Designing a minibinder against a CENP-V/GFA domain-containing protein

The target is a CENP-V/GFA domain-containing protein from Herpotrichiellaceae, and the binder is a minibinder of 68 residues.

Target sequence: MIKGSCACGRVQYQTAAQPLGVSACHCGTCQKIAGSAFLVFADFPLEELQWTHQPPDLWKRSEIAERGFCKQCGSSMSMRYYEESDRIAMTLGTMELGGSGTAMPSIGAHIFLKEKAPWFVLPDDGAERWDEFSPRSKMSSSNGKQRDG

Starting binder sequence: QKVEFESVTVQSVPINDNLYRRYAQVKLPNGIYFNYAGIYPKGEKPPKPEDDPEVQRAAKRVLKILEQ

A model of the two together, with the target as the first chain:
């Protein structure tokens, strides 16, 4: 059982699933939300994720996706594209590590590198590198997919 | 046996002219929340989440996981 929480504990979640994938998003919106060079997401099947305390508050930047956060402490918790109704992305920094429920997660892809922070140097970590969405992360074509942010 | 839901929040998002997605966030009596998303035709009235066999099956799965 993987568990996670916001900084203050108001928003908590659990899942029996392993991550479907882990990606670091370098887009400008994710930089601003994280206050950092990028935001890392672990994708899970939506049906396998439960909120064990309060669910997050939602912010809808657009009509294609929603972002979950804790209104009490500001932690960014989740992102969900409505076209990808069978999955939810949880911010990796909110996931509890070292539990009996998971192997150590690692970043499989860096996405939206066309907007990468110029002050950050990408590590030699073996992850895929993409200027926009990776082929594995899209439920629609990259030519037609609208970006939330 | 039918699971009672303490609360349900529903959001629907259009897919196209013929279909929409309905997201149901369900609070169970034990305080746990789970989510269910289904695809439904526009022009047909789906059962309320409480009466939807797919949502009920999901609720039972969550309760079984928590018993372990």
């Amino acid at each position: 059982m993987i568990k996670g929480s916001c900084a203050c504990g108001r928003v908590q979640y659990q899942t029996a699933a392993q991550p479907l994938g882990v990606s670091a998003c370098h887009c400008g919106t994710c930089q601003k939300i994280a206050g950092s060079a990028f935001l890392v997401f672990a994708d899970f099947p939506l049906e396998e994720l439960q909120w064990t305390h309060q669910p997050p508050d939602l912010w809808k930047r657009s009509e294609i996706a929603e972002r979950g956060f804790c209104k009490q402490c500001g932690s960014s918790m989740s992102m969900r594209y409505y076209e990808e109704s069978d999955r939810i992305a949880m911010t990796l920094g909110t996931m509890e590590l070292g539990g009996s429920g998971t192997a150590m997660p690692s970043i499989g892809a860096h996405i939206f590198l066309k907007e990468k922070a110029p002050w950050f140097v990408l590590p030699d970590d073996g992850a895929e590198r993409w200027d926009e969405f990776s082929p594995r992360s899209k439920m629609s074509s990259s030519n037609g997919k609208q970006r939330d942010g | 046996q039918k699971v009672e839901f303490e609360s349900v929040t529903v959001q629907s998002v259009p897919i196209n002219d013929n279909l929409y997605r309905r997201y149901a966030q369900v609070k169970l009596p034990n305080g746990i929340y789970f989510n269910y998303a289904g695809i439904y035709p526009k022009g047909e009235k789906p059962p309320k989440p409480e009466d939807d066999p797919e949502v009920q099956r999901a609720a039972k799965r969550v309760l079984k996981i928590l018993e372990q």

The structures and the binding effects described here are all computed, not measured; they are plausible, but they remain predictions.

The first variant carries two mutations in the binder's third strand, Ile32 to Val and Tyr33 to Phe. Predicted affinity is essentially unchanged, so the starting design stays as the parent. In the parent, Ile32 rests against the target's Gln50 and Thr52; the smaller Val keeps only Gln50. Phe33 keeps everything Tyr33 had: the backbone pairing with the target's Trp51 and the packing against Trp51 and Pro55. Tyr33's hydroxyl makes no target contact in the parent, which probably explains why its removal costs so little.

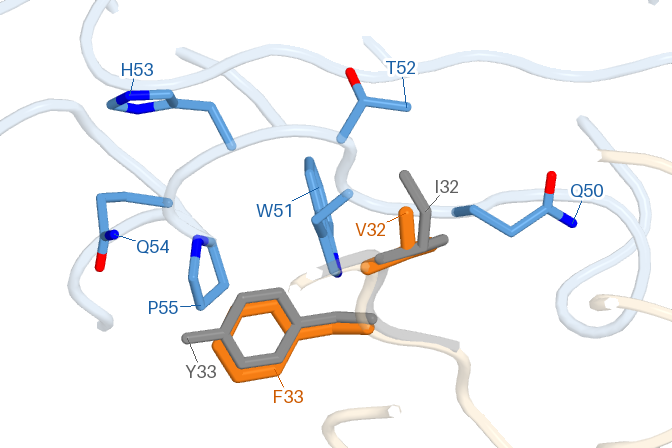
Close-up of Tyr33 to Phe and Ile32 to Val, with old side chains in gray, new ones in orange and target residues, including Gln50, Trp51, Thr52 and Pro55, in blue. The close-ups each come from a single predicted structure, whose polar contacts are dashed; the description keeps to bonds found in a majority of the models.

The next variant combines Tyr23 to Phe, in strand 2, with Asn35 to Gln, in strand 3. It is predicted to bind better than the parent, and both mutations are carried forward. Tyr23 packs on the target's Arg80, Tyr82 and Ser85 and hydrogen-bonds to the backbone of Tyr82. Phe23 gives up that hydrogen bond but keeps the packing and adds Leu46. Gln35 still lies against Leu46, as Asn35 did, and the binder's unchanged Gln25 gains a hydrogen bond to Trp51. The extra nonpolar contact at Leu46 may outweigh the lost hydrogen bond, though the two mutations cannot be separated.

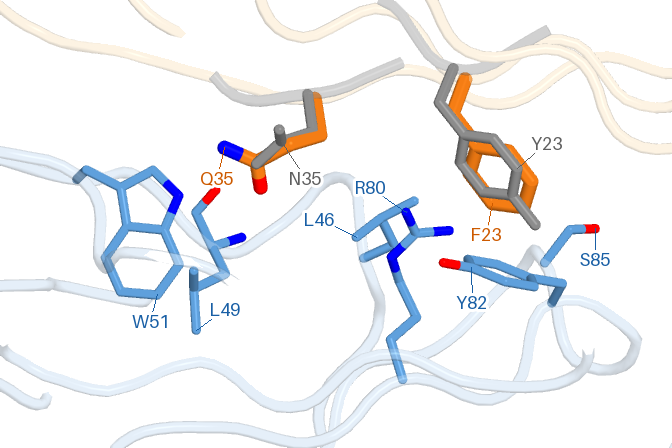
Close-up of Tyr23 to Phe and Asn35 to Gln, with target residues Leu46, Trp51, Arg80, Tyr82 and Ser85.

Now take Ala24 to Thr, in strand 2, together with Ile65 to Leu, in the helix. The pair is expected to enhance affinity, and this variant becomes the parent. Residue 24 has no steady contact with the target before or after, so the contacts do not show what Thr contributes. Ile65 only grazes the target's Met1, whereas Leu65 packs against it properly. Two nonpolar side chains meeting there is a reasonable, if partial, explanation for the gain.

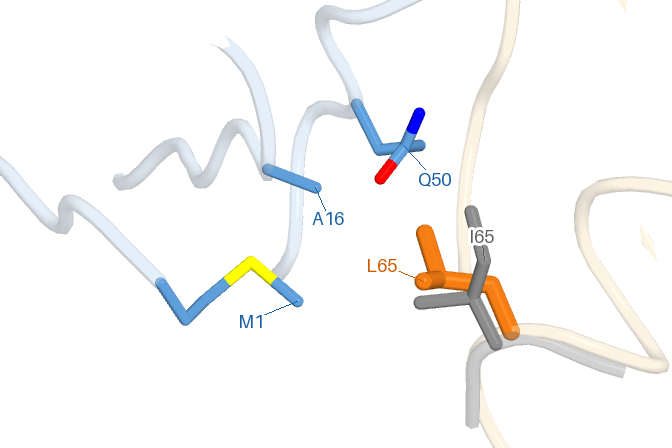
Close-up of Ile65 to Leu, with target residues Met1, Ala16 and Gln50.

Another variant has Gln25 to Asn, in strand 2, and Ala37 to Glu, at the far end of strand 3. It is predicted to bind far worse, and the parent is kept. In the parent, Gln25 hydrogen-bonds to Trp51 and packs on Pro55, while Ala37 sits against Ser85. The model finds no reliable placement for the variant, so its new contacts cannot be read. One likely problem is charge: Ser85 is flanked in the target by Glu84 and Asp86, an unwelcoming place for another acid. Asn25 may also contribute.

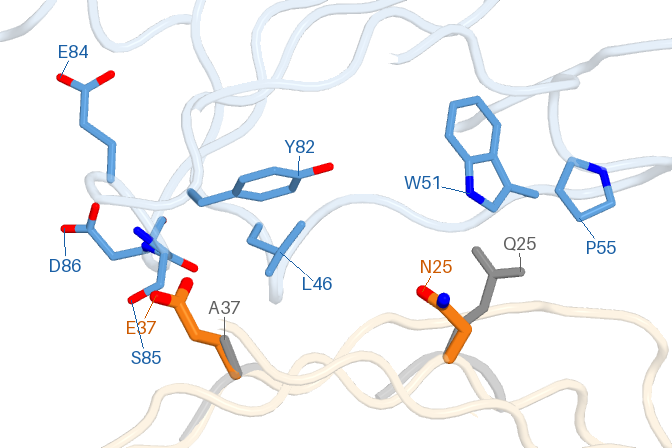
Close-up of Gln25 to Asn and Ala37 to Glu, laid onto the earlier design's pose, with target residues Trp51, Pro55, Glu84, Ser85 and Asp86.

Three mutations come next: Thr9 to Glu in strand 1, and Tyr36 to His and Ala37 to Ile in strand 3. Predicted affinity is much lower, and the parent stands. Neither Thr9 nor Tyr36 has a steady target contact in the parent, and Ala37 touches only Ser85. Since the variant has no dependable modelled pose, the contacts do not explain the loss, and none of the three mutations can be singled out from this result alone.

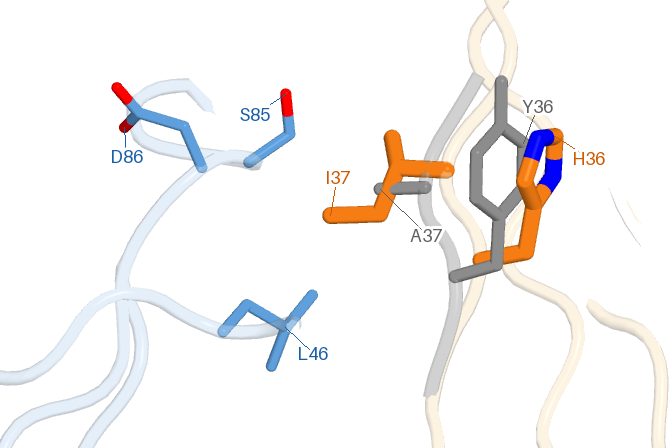
Close-up of Ala37 to Ile and Tyr36 to His, laid onto the earlier design's pose, with target residues Leu46, Ser85 and Asp86.

A related variant keeps Tyr36 to His and Ala37 to Ile but pairs them with Ile32 to Val, leaving Thr9 alone. It is computed to be neither favorable nor unfavorable, and the parent does not change. Ile37 now reaches Leu46, Glu47 and Asp86, and its backbone hydrogen-bonds to Glu47. Against that, Val32 loses Thr52, and the binder's Arg21 loses its packing on Glu83. These gains and losses may roughly cancel. The comparison is instructive: His36 and Ile37 are tolerated here, so suspicion in the preceding variant shifts to Glu9, although the two variants also differ at residue 32.

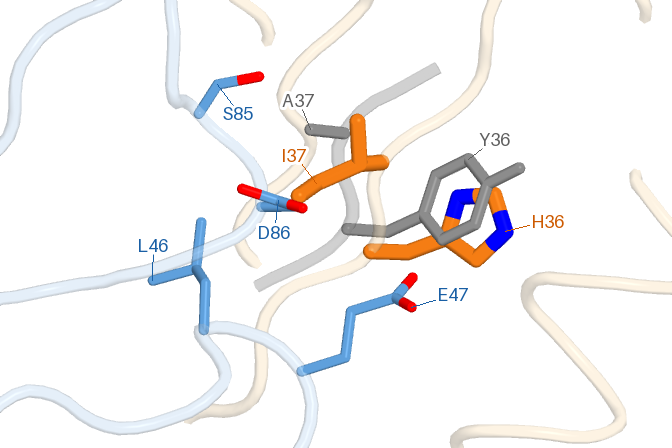
Close-up of Ala37 to Ile and Tyr36 to His, with target residues Leu46, Glu47, Ser85 and Asp86.

Consider Gln25 to Leu in strand 2, Gln35 to Glu in strand 3 and Leu66 to Gln in the helix. Together they are predicted to strengthen binding, and all three are carried forward. Leu25 gives up the hydrogen bond to Trp51 but stays packed on Pro55. Glu35 leaves Leu46 and forms a salt bridge with Arg80. Gln66 hydrogen-bonds to Gln14, which Leu66 only brushed. Elsewhere, the binder's Gln11 gains hydrogen bonds to Lys60 and Glu66, and Arg21 gains one to the backbone of Tyr82. The opposite charges of Glu35 and Arg80 offer an appealing reason for the gain, but the credit belongs to the set.

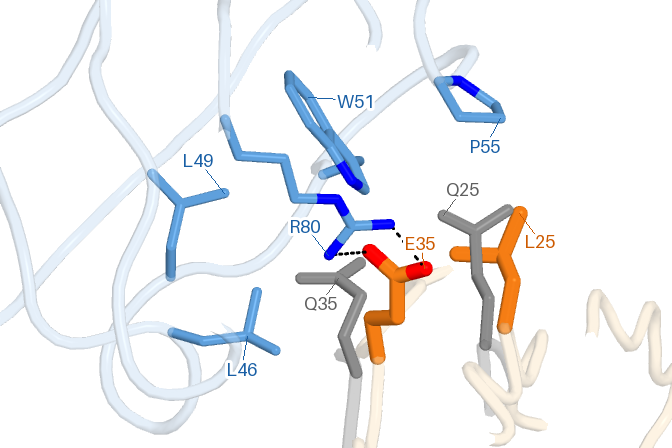
Close-up of Gln35 to Glu and Gln25 to Leu, with target residues Leu46, Trp51, Pro55 and Arg80.

The following variant has Glu35 to Met, in strand 3, and Arg61 to Tyr, in the helix. The change is computed to be strongly unfavorable, and the parent remains. Glu35 holds its salt bridge with Arg80; Arg61 hydrogen-bonds to the backbone of Glu47 and forms a salt bridge with Glu48. Neither replacement carries a matching charge, so losing both salt bridges is the probable cause. The variant's own pose is too uncertain to confirm this.

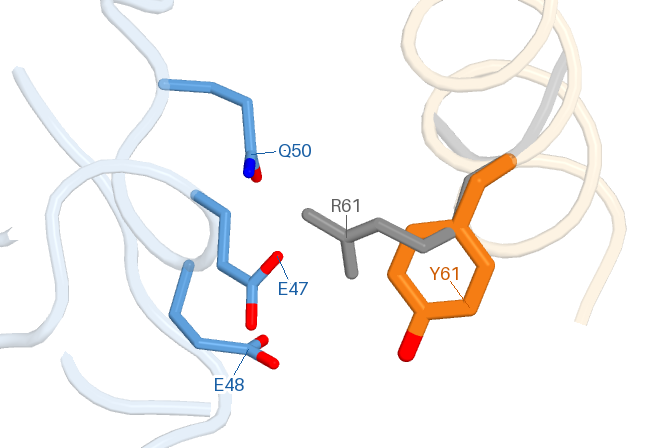
Close-up of Arg61 to Tyr, laid onto the earlier design's pose, with target residues Glu47, Glu48 and Gln50.

Residue 61 changes again in a variant with Phe34 to Gly, in strand 3, and Arg61 to Phe. This one is expected to reduce affinity greatly, and it is set aside. Phe34 makes only glancing contact with the target's Leu49 and Gln50, whereas Arg61 is firmly engaged with Glu47 and Glu48. Phe is large but uncharged, so it cannot replace the salt bridge, which is a likely part of the loss. How much Gly34 adds is unknown, and no trustworthy pose is available.

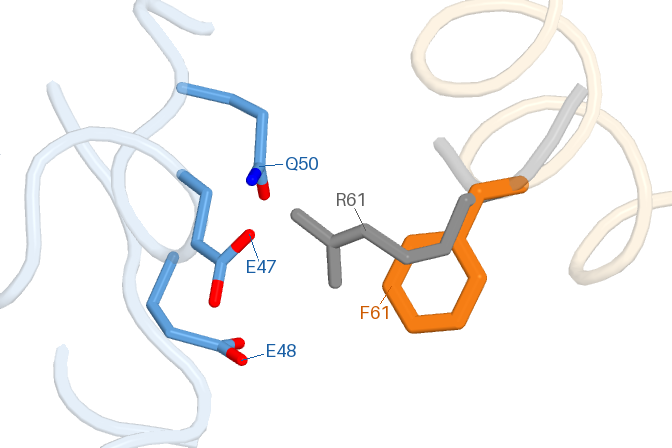
Close-up of Arg61 to Phe, laid onto the earlier design's pose, with target residues Glu47, Glu48 and Gln50.

Glu35 to Asn and Leu65 to Ile form the next pair, one in strand 3 and one in the helix. Binding is predicted to be far weaker, so the parent is retained. Asn is polar but neutral and cannot keep the salt bridge with Arg80, which may account for much of the drop. Leu65 only skims Gln50 in the current parent, so its role is less clear. Both new residues were present in the starting design, a reminder that a side chain's value depends on its surroundings.

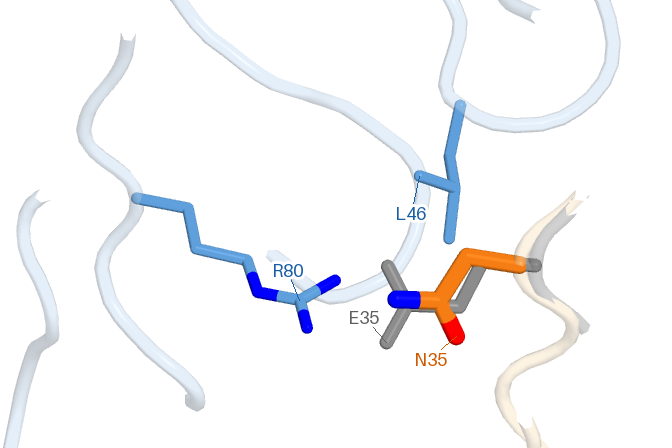
Close-up of Glu35 to Asn, laid onto the earlier design's pose, with target residues Leu46 and Arg80.

In another variant, Gln11 becomes Trp in strand 1 and Ile32 becomes Pro in strand 3. Predicted affinity barely moves, and the parent is kept. Gln11 hydrogen-bonds to Lys60, Glu66 and Tyr82; Trp11 keeps only the bond to Glu66 but packs on Leu58 and Glu66. Pro32 still touches Gln50, though not Thr52. Glu35 gains packing on Leu46 and a hydrogen bond to Trp51, while Arg21 loses its bond to the backbone of Glu83 and Gln66 its bond to Gln14. New packing may be paying for lost polar contacts.

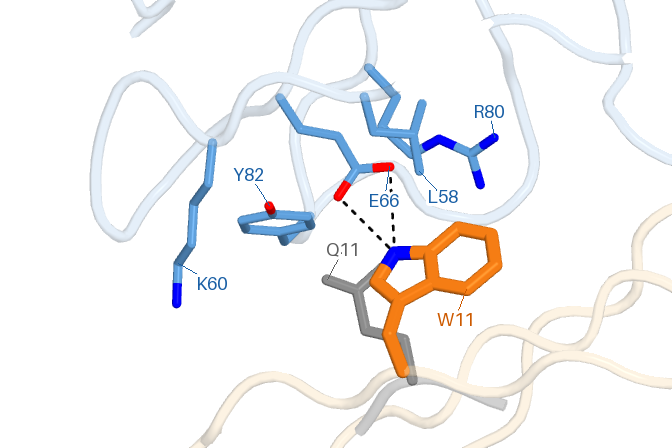
Close-up of Gln11 to Trp, with target residues Leu58, Lys60, Glu66, Arg80 and Tyr82.

Two aromatic positions change together in Phe23 to His, in strand 2, and Tyr33 to Gln, in strand 3. The variant is predicted to bind much worse, and the parent holds. Phe23 packs on Arg80, Tyr82 and Ser85; Tyr33 covers Trp51 and Pro55 while its backbone pairs with Trp51. Both replacements are more polar, which probably suits these packed surfaces poorly. No reliable pose shows where they go.

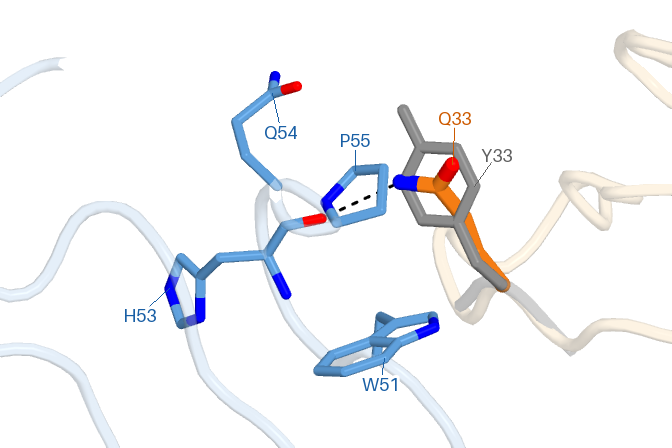
Close-up of Tyr33 to Gln, with target residues Trp51, His53, Gln54 and Pro55.

The same two positions are altered by Phe23 to Ala and Tyr33 to Leu. Again predicted affinity is far lower, and nothing is carried forward. Here both new side chains are nonpolar, so polarity cannot be the whole story. Ala is much smaller than Phe, and Leu lacks Tyr's aromatic ring; lost bulk and aromatic surface are the likelier causes. The pose is again unresolved.

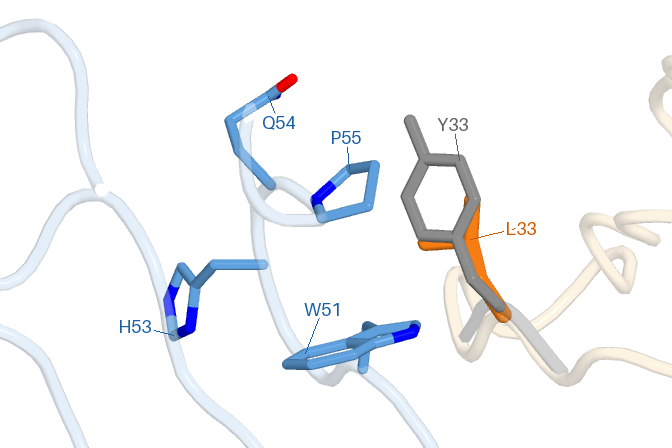
Close-up of Tyr33 to Leu, with target residues Trp51, His53, Gln54 and Pro55.

Phe34 to Leu in strand 3 is now joined by Gln66 to His in the helix. The combination is expected to reduce affinity severely, and the parent stays. Yet the modelled contacts look respectable: His66 packs on Gln14 and hydrogen-bonds to Gln50, Arg21 gains packing on Ser85, and Leu34 loses only a slight touch on Leu49. These contacts do not explain so large a drop.

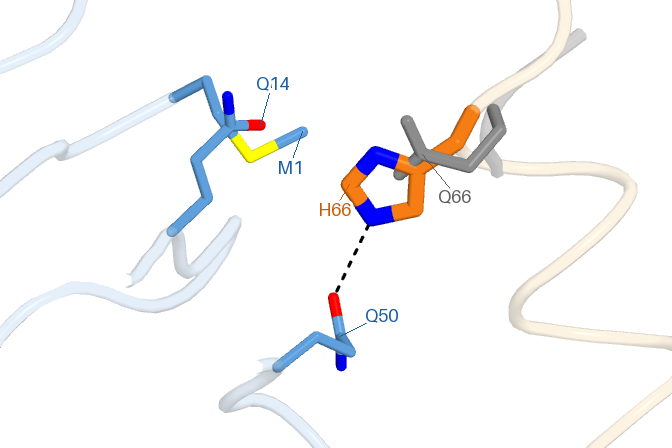
Close-up of Gln66 to His, with target residues Met1, Gln14 and Gln50.

Three mutations are combined in Tyr33 to Arg and Phe34 to Tyr, both in strand 3, and Arg61 to Asn, in the helix. Computed binding is far weaker, and the parent is unchanged. Arg33 replaces an aromatic ring beside Trp51 and Pro55 with a charged chain, and Asn61 removes the charge that pairs with Glu48. Losing that salt bridge is a plausible contributor, but the three effects are entangled and the pose is unclear.

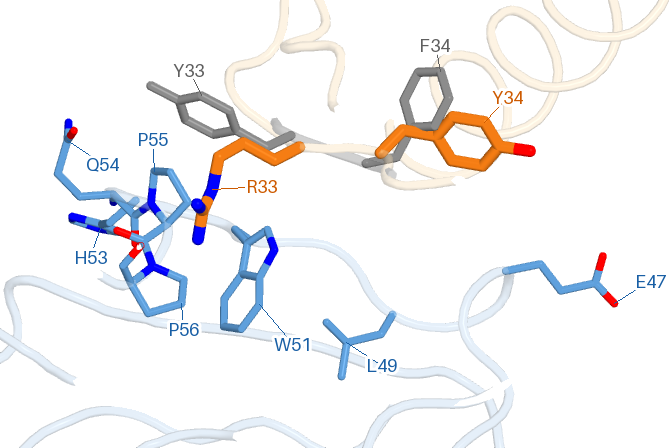
Close-up of Tyr33 to Arg and Phe34 to Tyr, laid onto the earlier design's pose, with target residues Leu49, Trp51, His53 and Pro55.

Finally, Phe23 to Leu in strand 2 is paired with Phe34 to Glu in strand 3. The variant is predicted to weaken binding greatly, and the parent survives. Leu23 is nonpolar but has no ring to lay against Arg80 and Tyr82, and Glu34 brings a charge close to Leu49. Either could plausibly hurt; without a dependable pose, the contacts cannot say which matters more.

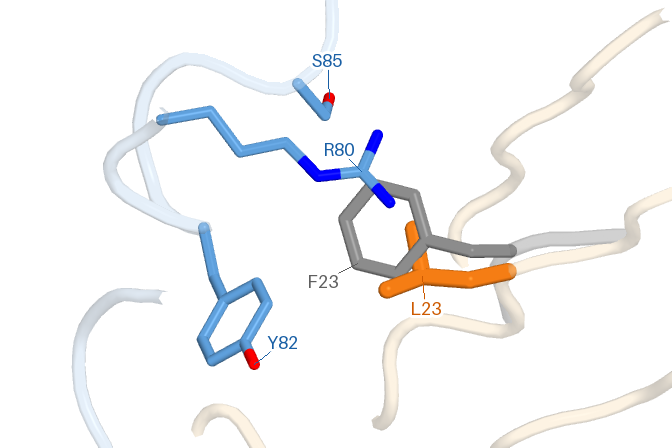
Close-up of Phe23 to Leu, laid onto the earlier design's pose, with target residues Arg80, Tyr82 and Ser85.

The best design overall is therefore the variant that introduced Leu25, Glu35 and Gln66, on top of Phe23, Thr24 and Leu65. Its predicted affinity is far higher than that of the starting design.

Final binder sequence: QKVEFESVTVQSVPINDNLYRRFTLVKLPNGIYFEYAGIYPKGEKPPKPEDDPEVQRAAKRVLKLQEQ

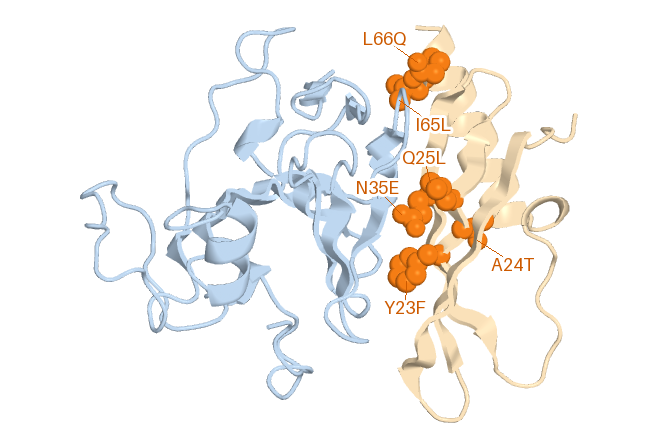
The whole final complex, with the target in pale blue, the binder in pale orange and the side chains that differ from the start as orange spheres.

What does this target want from a binder? The predictions favor an aromatic residue at 23, set against Arg80, Tyr82 and Ser85. Phe appears in the best design, while His, Ala and Leu all occur in much weaker variants. They also favor an aromatic at 33, over Trp51 and Pro55: Tyr and Phe serve about equally, whereas Gln, Leu and Arg accompany large losses. At 35, an acid facing Arg80 looks best in the final setting, and at 61 a positively charged Arg facing Glu47 and Glu48 seems important. Every replacement tried at 61 came with a large loss, though always alongside another mutation.

Around this core, Leu at 25 suits Pro55, and Gln at 66 can reach Gln14. Phe34 is best left alone: it touches the target little, yet each variant that changes it is predicted to be far worse, always with a partner mutation. Positions 11 and 32 are more forgiving, since Trp11 with Pro32, and Val32 in two variants, leave predicted affinity about level. Position 37 accepts Ala or Ile, but an acid there, close to Glu84 and Asp86, is a doubtful choice, as is Glu at 9. Because nearly every lesson comes from mutations made together, testing them singly would be the natural next step.